Designing a nanobody against 7,8-dihydroneopterin aldolase

Target, 7,8-dihydroneopterin aldolase from Gammaproteobacteria: MEQADIDVVSIEGLTVETIIGVYDWEKEKKQQLVLDIQMSWDNQRAAVTDNIDDALDYALVSERVSAWVAEKPRQLIETVAEGVASLILNEFGVQNVEVRVAKPGAVPNAKTVAVSVRRSVFDSPFG

Starting nanobody, numbered sequentially along the chain: DVQLQASGGGSVQAGGSLRLSCVASQNISSFYVMGWYRQVPGSQRERVALIAKHRPIYAGSVEGRFTISRDNAKNSIYLQMNNLKPEDSAVYYCRAVKGDEYWGQGTQVTVSS

Predicted starting complex, target first:
Amino acid sequence: MEQADIDVVSIEGLTVETIIGVYDWEKEKKQQLVLDIQMSWDNQRAAVTDNIDDALDYALVSERVSAWVAEKPRQLIETVAEGVASLILNEFGVQNVEVRVAKPGAVPNAKTVAVSVRRSVFDSPFG
Amino acid sequence: DVQLQASGGGSVQAGGSLRLSCVASQNISSFYVMGWYRQVPGSQRERVALIAKHRPIYAGSVEGRFTISRDNAKNSIYLQMNNLKPEDSAVYYCRAVKGDEYWGQGTQVTVSS
């Protein structure tokens, strides 16, 4: 049983097309990335008040993340995962975030390849 | 363009209290995140306390001693700092995020033993 966990808001299967990869053929066409995002957020206040203003705006998070991922080419899914985590911590004040970025088709004999990062807003001296 | 003005710093003995203020030039209800950061010379700025919408979030080193609050009518956030320690000595900066980030000018806090 997990101890000391806070409530979580999840975004699962967020799909974004972008230029991603190190090879020349990858720089010529968009590929699909699939993101799974877990954000620590105490949901108790929203649950008691039933007021949208007390909830984490996961629709806005999804929109901001999708736009950032699609904005420009990147080589590594590690870079995408780190950037998405940083965006969420800095712009939404989420205390802890886990971001998984999957690149389906990156390895022919694998269903997908993914990188996960776990970051906290207070693990860095500057956000 | 958002201007943030931090104030309320000063010198105090260990165990004392100070209250920092940060006044914004625009309505603060539109900022998703506001907060306080601090910096000791030669080090990177560190997060001290954030307020995301209505939710305060604190660094472990200050939890239970510091309280962040907001007053929309005065376009201000505050940091009440109690039981101050010499380790809390730093320049304190307020920050607001609304797409772009905005920083206030610093206010010096000095805690003597």

Binding was never measured, and every structure and outcome here is a computed prediction.

1. Problem: Does Arg55Lys/Val97Leu give stronger predicted binding than the starting nanobody? Solution: No, it weakens sharply. Originally, Arg55 in CDR2 lies against target Trp41 and forms a salt bridge with target Asp42, while Val97 in CDR3 touches target Glu91. The variant cannot be placed reliably on the target. Keeping the charge at one site and the hydrophobic character at the other is evidently not enough, although neither replacement can be blamed alone. Both are dropped.

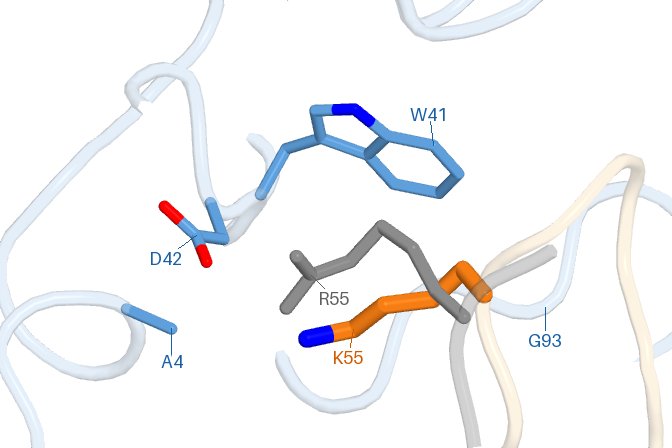
Arg55Lys near target Trp41 and Asp42, with the old side chain gray, the new one orange and target residues blue. These views use one predicted model apiece and draw its polar contacts as dashes; the text goes by what most predictions agree on, which may be fewer bonds.

2. Problem: Does Ile57Val weaken or strengthen the modelled grip on the target? Solution: Neither, the grip is essentially unchanged. Valine is one carbon smaller, but it meets target Gln95 and Phe122 from CDR2 as isoleucine does. The starting design stays.

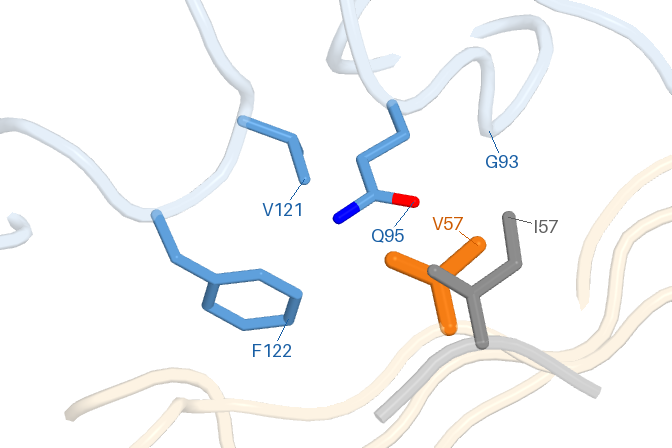
Ile57Val beside target Gln95 and Phe122.

3. Problem: Does the Leu50Phe variant lose or gain predicted affinity? Solution: Neither gain nor loss. Leu50 in CDR2 only grazes target Val121 and Phe122, whereas the larger ring settles against target Gly93 and Val121. However, a backbone hydrogen bond between binder Arg45 and target Phe126 disappears, perhaps offsetting the added packing. Leucine is kept.

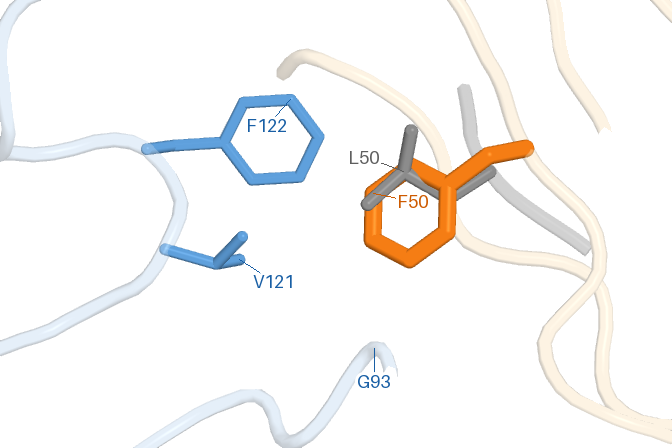
Leu50Phe with target Gly93, Val121 and Phe122.

4. Problem: Up, down or flat: predicted binding after Tyr32Arg? Solution: Flat. Tyr32 in CDR1 rests against target Leu56 and Phe92 and hydrogen-bonds to the target's Asp57 backbone. Arginine meets target Leu60 and Phe92, and engages target Glu91 through a salt bridge and a hydrogen bond to its backbone. Costs may cancel these gains: the new positive charge sits near target Arg64, binder Val33 leaves target Phe92, and binder Arg45 and Lys53 lose hydrogen bonds to the target backbone. The replacement is dropped.

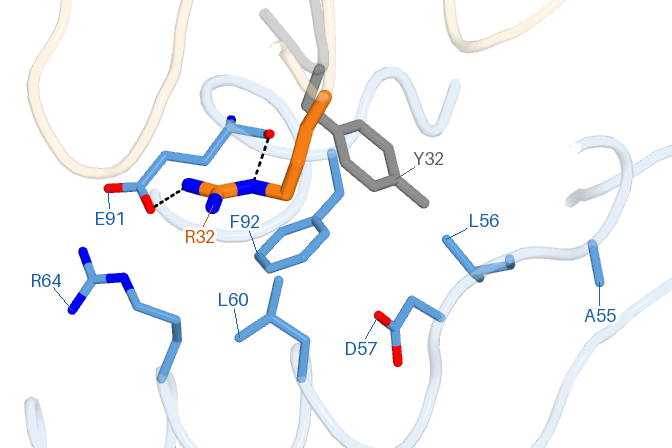
Tyr32Arg among target Leu56, Asp57, Leu60, Arg64, Glu91 and Phe92.

5. Problem: True or false: Tyr32Asp/Arg55Gln boosts predicted affinity. Solution: True, it goes up. Gln55 gives up the salt bridge but still lies against target Trp41 and Asp42, and its neutral amide suits a new hydrogen bond to the Asp42 backbone. Binder Asp32 keeps contact with target Phe92, though it sits near the like charge of target Asp57. Elsewhere, binder Val33 reaches target Gly93 and binder Gln44 leaves target Pro125. Neither replacement can take sole credit, and both enter the best design so far.

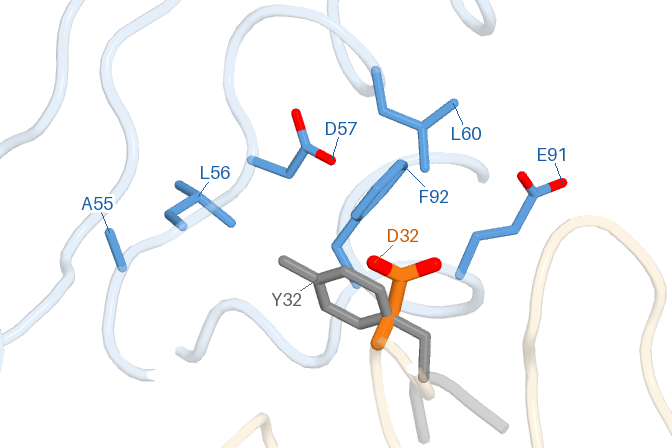
Tyr32Asp near target Leu56, Asp57 and Phe92.

6. Problem: Does Arg95Tyr bring stronger computed binding than the best design so far? Solution: No, it becomes much weaker. Arg95 in CDR3 hydrogen-bonds to the backbone of target Asn90, which a rigid, shorter tyrosine may be unable to reach. No dependable bound arrangement emerges to confirm this, and arginine stays.

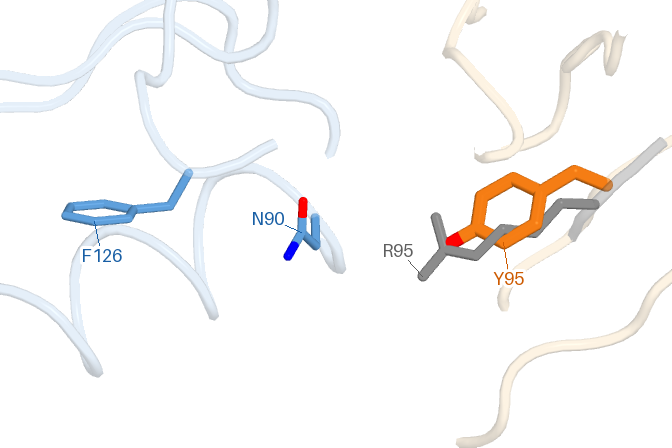
Arg95Tyr with target Asn90 and Phe126.

7. Problem: Is His54Tyr expected to loosen or tighten the binder's grip? Solution: Neither, it stays about the same. His54 in CDR2 leans on target Arg45 and hydrogen-bonds to target Asp54. Tyrosine touches both without that bond, so its larger ring may compensate through packing. Histidine is retained.

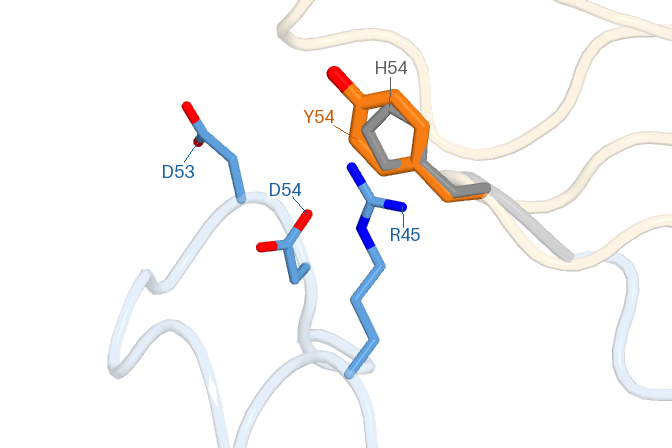
His54Tyr beside target Arg45, Asp53 and Asp54.

8. Problem: Does Ile57Val/Arg95Leu lose or gain modelled affinity relative to the best design so far? Solution: It loses a great deal. Val57 still meets target Gln95 and Phe122, but binder Leu95 has no side-chain donor for the target's Asn90 backbone and finds no lasting contact. Binder Val33 also leaves target Phe92 and Gly93. Together with round 6, this casts suspicion on the loss of arginine, though valine may contribute. Both replacements are dropped.

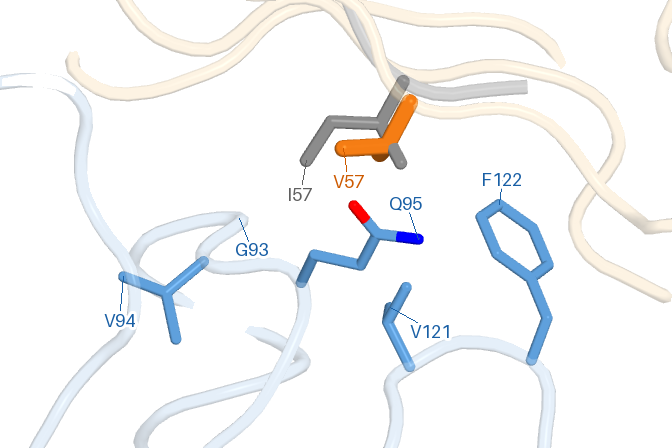
Ile57Val near target Val94, Gln95 and Phe122.

9. Problem: Up, down or flat: computed binding after Leu50Arg? Solution: Down, steeply. In the best design so far, Leu50 sits against target Phe122, and with arginine the binder has no trustworthy placement. Since phenylalanine is tolerated in round 3, the likely trouble is a long, charged side chain in a hydrophobic spot. Leucine stays.

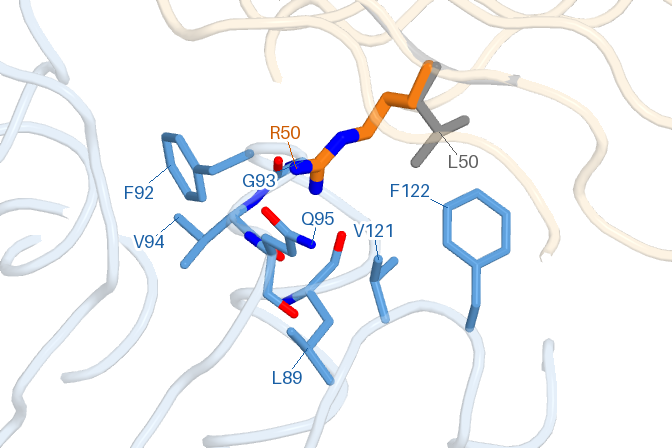
Leu50Arg laid onto the earlier design's pose, near target Phe92, Val121 and Phe122.

10. Problem: True or false: Tyr58Leu raises the expected affinity. Solution: False, it stays level. Tyrosine and leucine at this CDR2 position both merely brush target Phe122, so the ring appears to add little directly. The replacement is not kept.

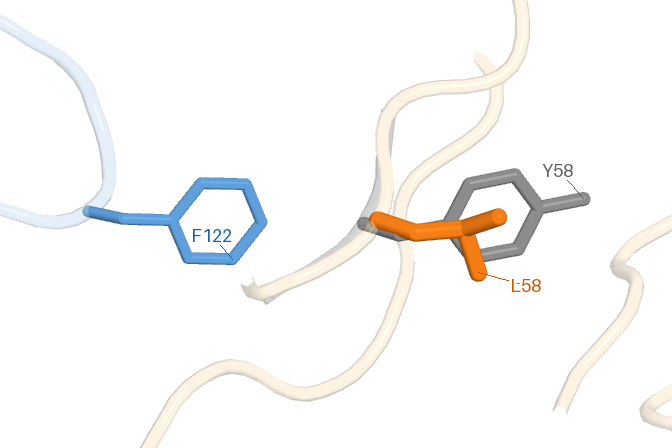
Tyr58Leu beside target Phe122.

11. Problem: Does Ile57Val alone give stronger predicted binding, now that the binder carries Asp32 and Gln55? Solution: No, it weakens. Either side chain meets target Gln95 and Phe122, so the contacts do not explain the difference from round 2. The drop is smaller than in round 8, suggesting that Arg95Leu adds harm of its own there. Isoleucine stays.

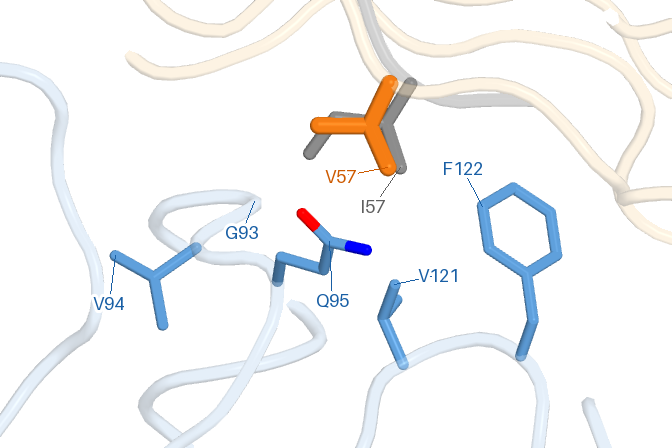
Ile57Val with target Gly93, Gln95, Val121 and Phe122.

12. Problem: Does His54Gln/Val97Glu weaken or strengthen the modelled grip? Solution: It weakens it greatly. Gln54 keeps touching target Arg45 but loses the hydrogen bond to target Asp54. Glu97 lies against target Glu91 as valine does, now putting two negative charges together. Binder Asp32 also leaves target Phe92, and binder Arg95 loses its bond to target Asn90. Repulsion is a plausible cause, but the replacements are not tested separately. Neither is kept.

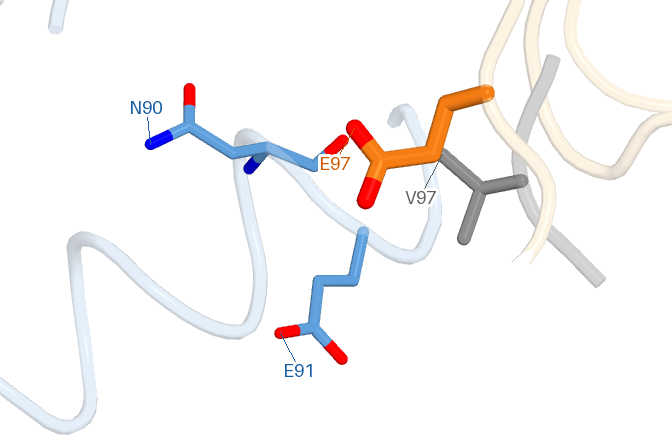
Val97Glu near target Asn90 and Glu91.

13. Problem: Does the Tyr58Val variant lose or gain predicted affinity? Solution: It gains. Valine, like tyrosine and leucine, only skims target Phe122, so the contacts offer no explanation. Because leucine brings no benefit, removing the ring seems insufficient; valine's branching close to the backbone might favor a useful local shape. Val58 is carried forward.

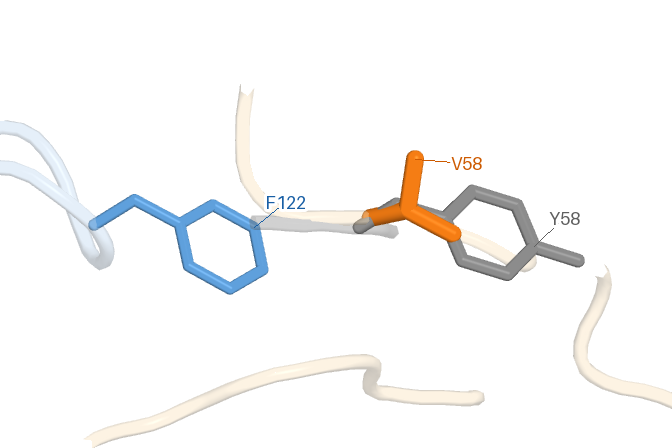
Tyr58Val beside target Phe122.

14. Problem: Up, down or flat: modelled binding after Ala52Val/Gln55Tyr? Solution: Down, by a wide margin. Val52 in CDR2 retains alanine's contacts with target Trp41 and Gly93. Tyr55 meets target Arg45, giving up glutamine's contacts with target Trp41 and Asp42, including the hydrogen bond. Binder Asp32, Val33 and Leu50 also part from target Phe92, Gly93 and Val121, respectively. Extra bulk at either position may disturb the fit, and both replacements are dropped.

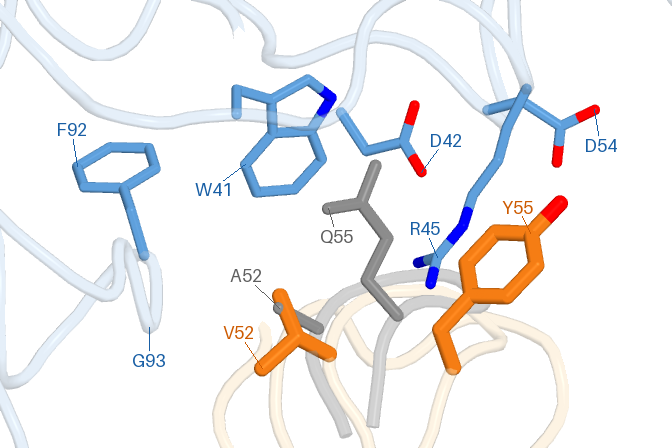
Ala52Val/Gln55Tyr among target Trp41, Asp42, Arg45 and Gly93.

15. Problem: True or false: Ser30Ile boosts computed affinity. Solution: True, it rises. Neither the small, polar serine nor the hydrophobic isoleucine touches the target consistently, so contacts cannot account for the gain. An indirect effect on the shape of CDR1 is possible. Ile30 joins the best design so far.

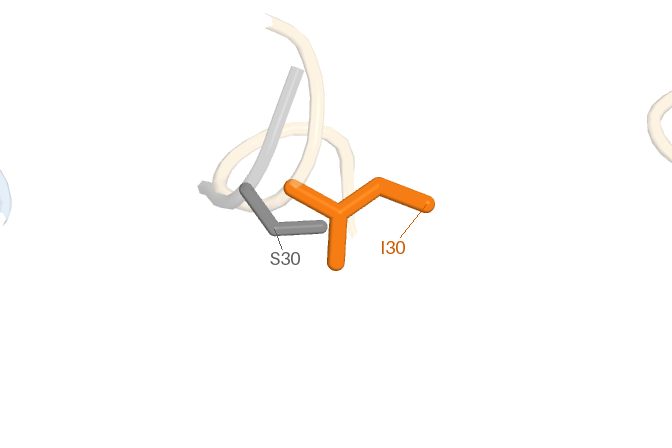
Ser30Ile, with no target residue close enough to be drawn.

16. Problem: Does Gly99Val bring stronger predicted binding than the best design so far? Solution: Yes, it strengthens. Gly99 in CDR3 has only glancing contact with target Arg64 and Glu91. Valine supplies a side chain that nestles against target Leu60 and Arg64. Its nonpolar surface probably suits the leucine and the hydrocarbon stem of the arginine on this helical patch. Val99 is kept.

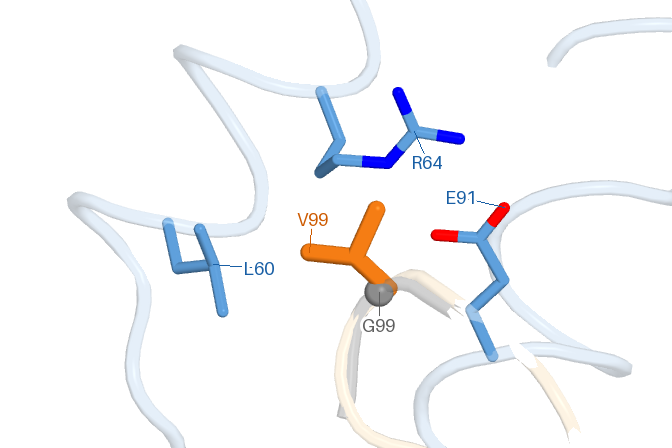
Gly99Val with target Leu60, Arg64 and Glu91.

The best design overall carries Ser30Ile/Tyr32Asp/Arg55Gln/Tyr58Val/Gly99Val. It is predicted to bind far better than the starting nanobody, and its interface is modelled with confidence.

Final sequence: DVQLQASGGGSVQAGGSLRLSCVASQNISIFDVMGWYRQVPGSQRERVALIAKHQPIVAGSVEGRFTISRDNAKNSIYLQMNNLKPEDSAVYYCRAVKVDEYWGQGTQVTVSS

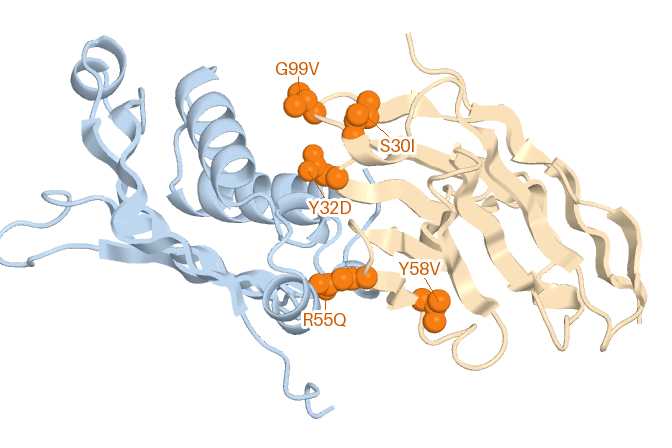
The whole final complex, with the target pale blue, the binder pale orange and side chains that differ from the start as orange spheres.

The predictions favor a binder that covers the target's Val121, Phe122 and Phe126 largely with hydrophobic side chains. Binder Leu50, Ile57 and Ala59 gather around Phe122, while framework Tyr37 and Trp103 meet Phe126. Binder Arg47 and Arg95 also touch this region and hydrogen-bond to target Asn90. Near target Trp41 and Asp42, the favored combination is a small Ala52 with a Gln55 that can bond to the backbone. Binder Asp32 and Val33 cover target Phe92, while compact, nonpolar valines at 97 and 99 meet target Glu91 and the Leu60 and Arg64 patch, respectively. Binder Ile30 and Val58 are favored too, despite little or no direct contact.

The predictions argue against replacing binder Arg95, putting arginine at 50, or shortening Ile57 once Asp32 and Gln55 are present. Less certainly, because the evidence comes from paired replacements, they also disfavor added bulk at 52 and 55, and a larger or acidic side chain at 97 facing target Glu91.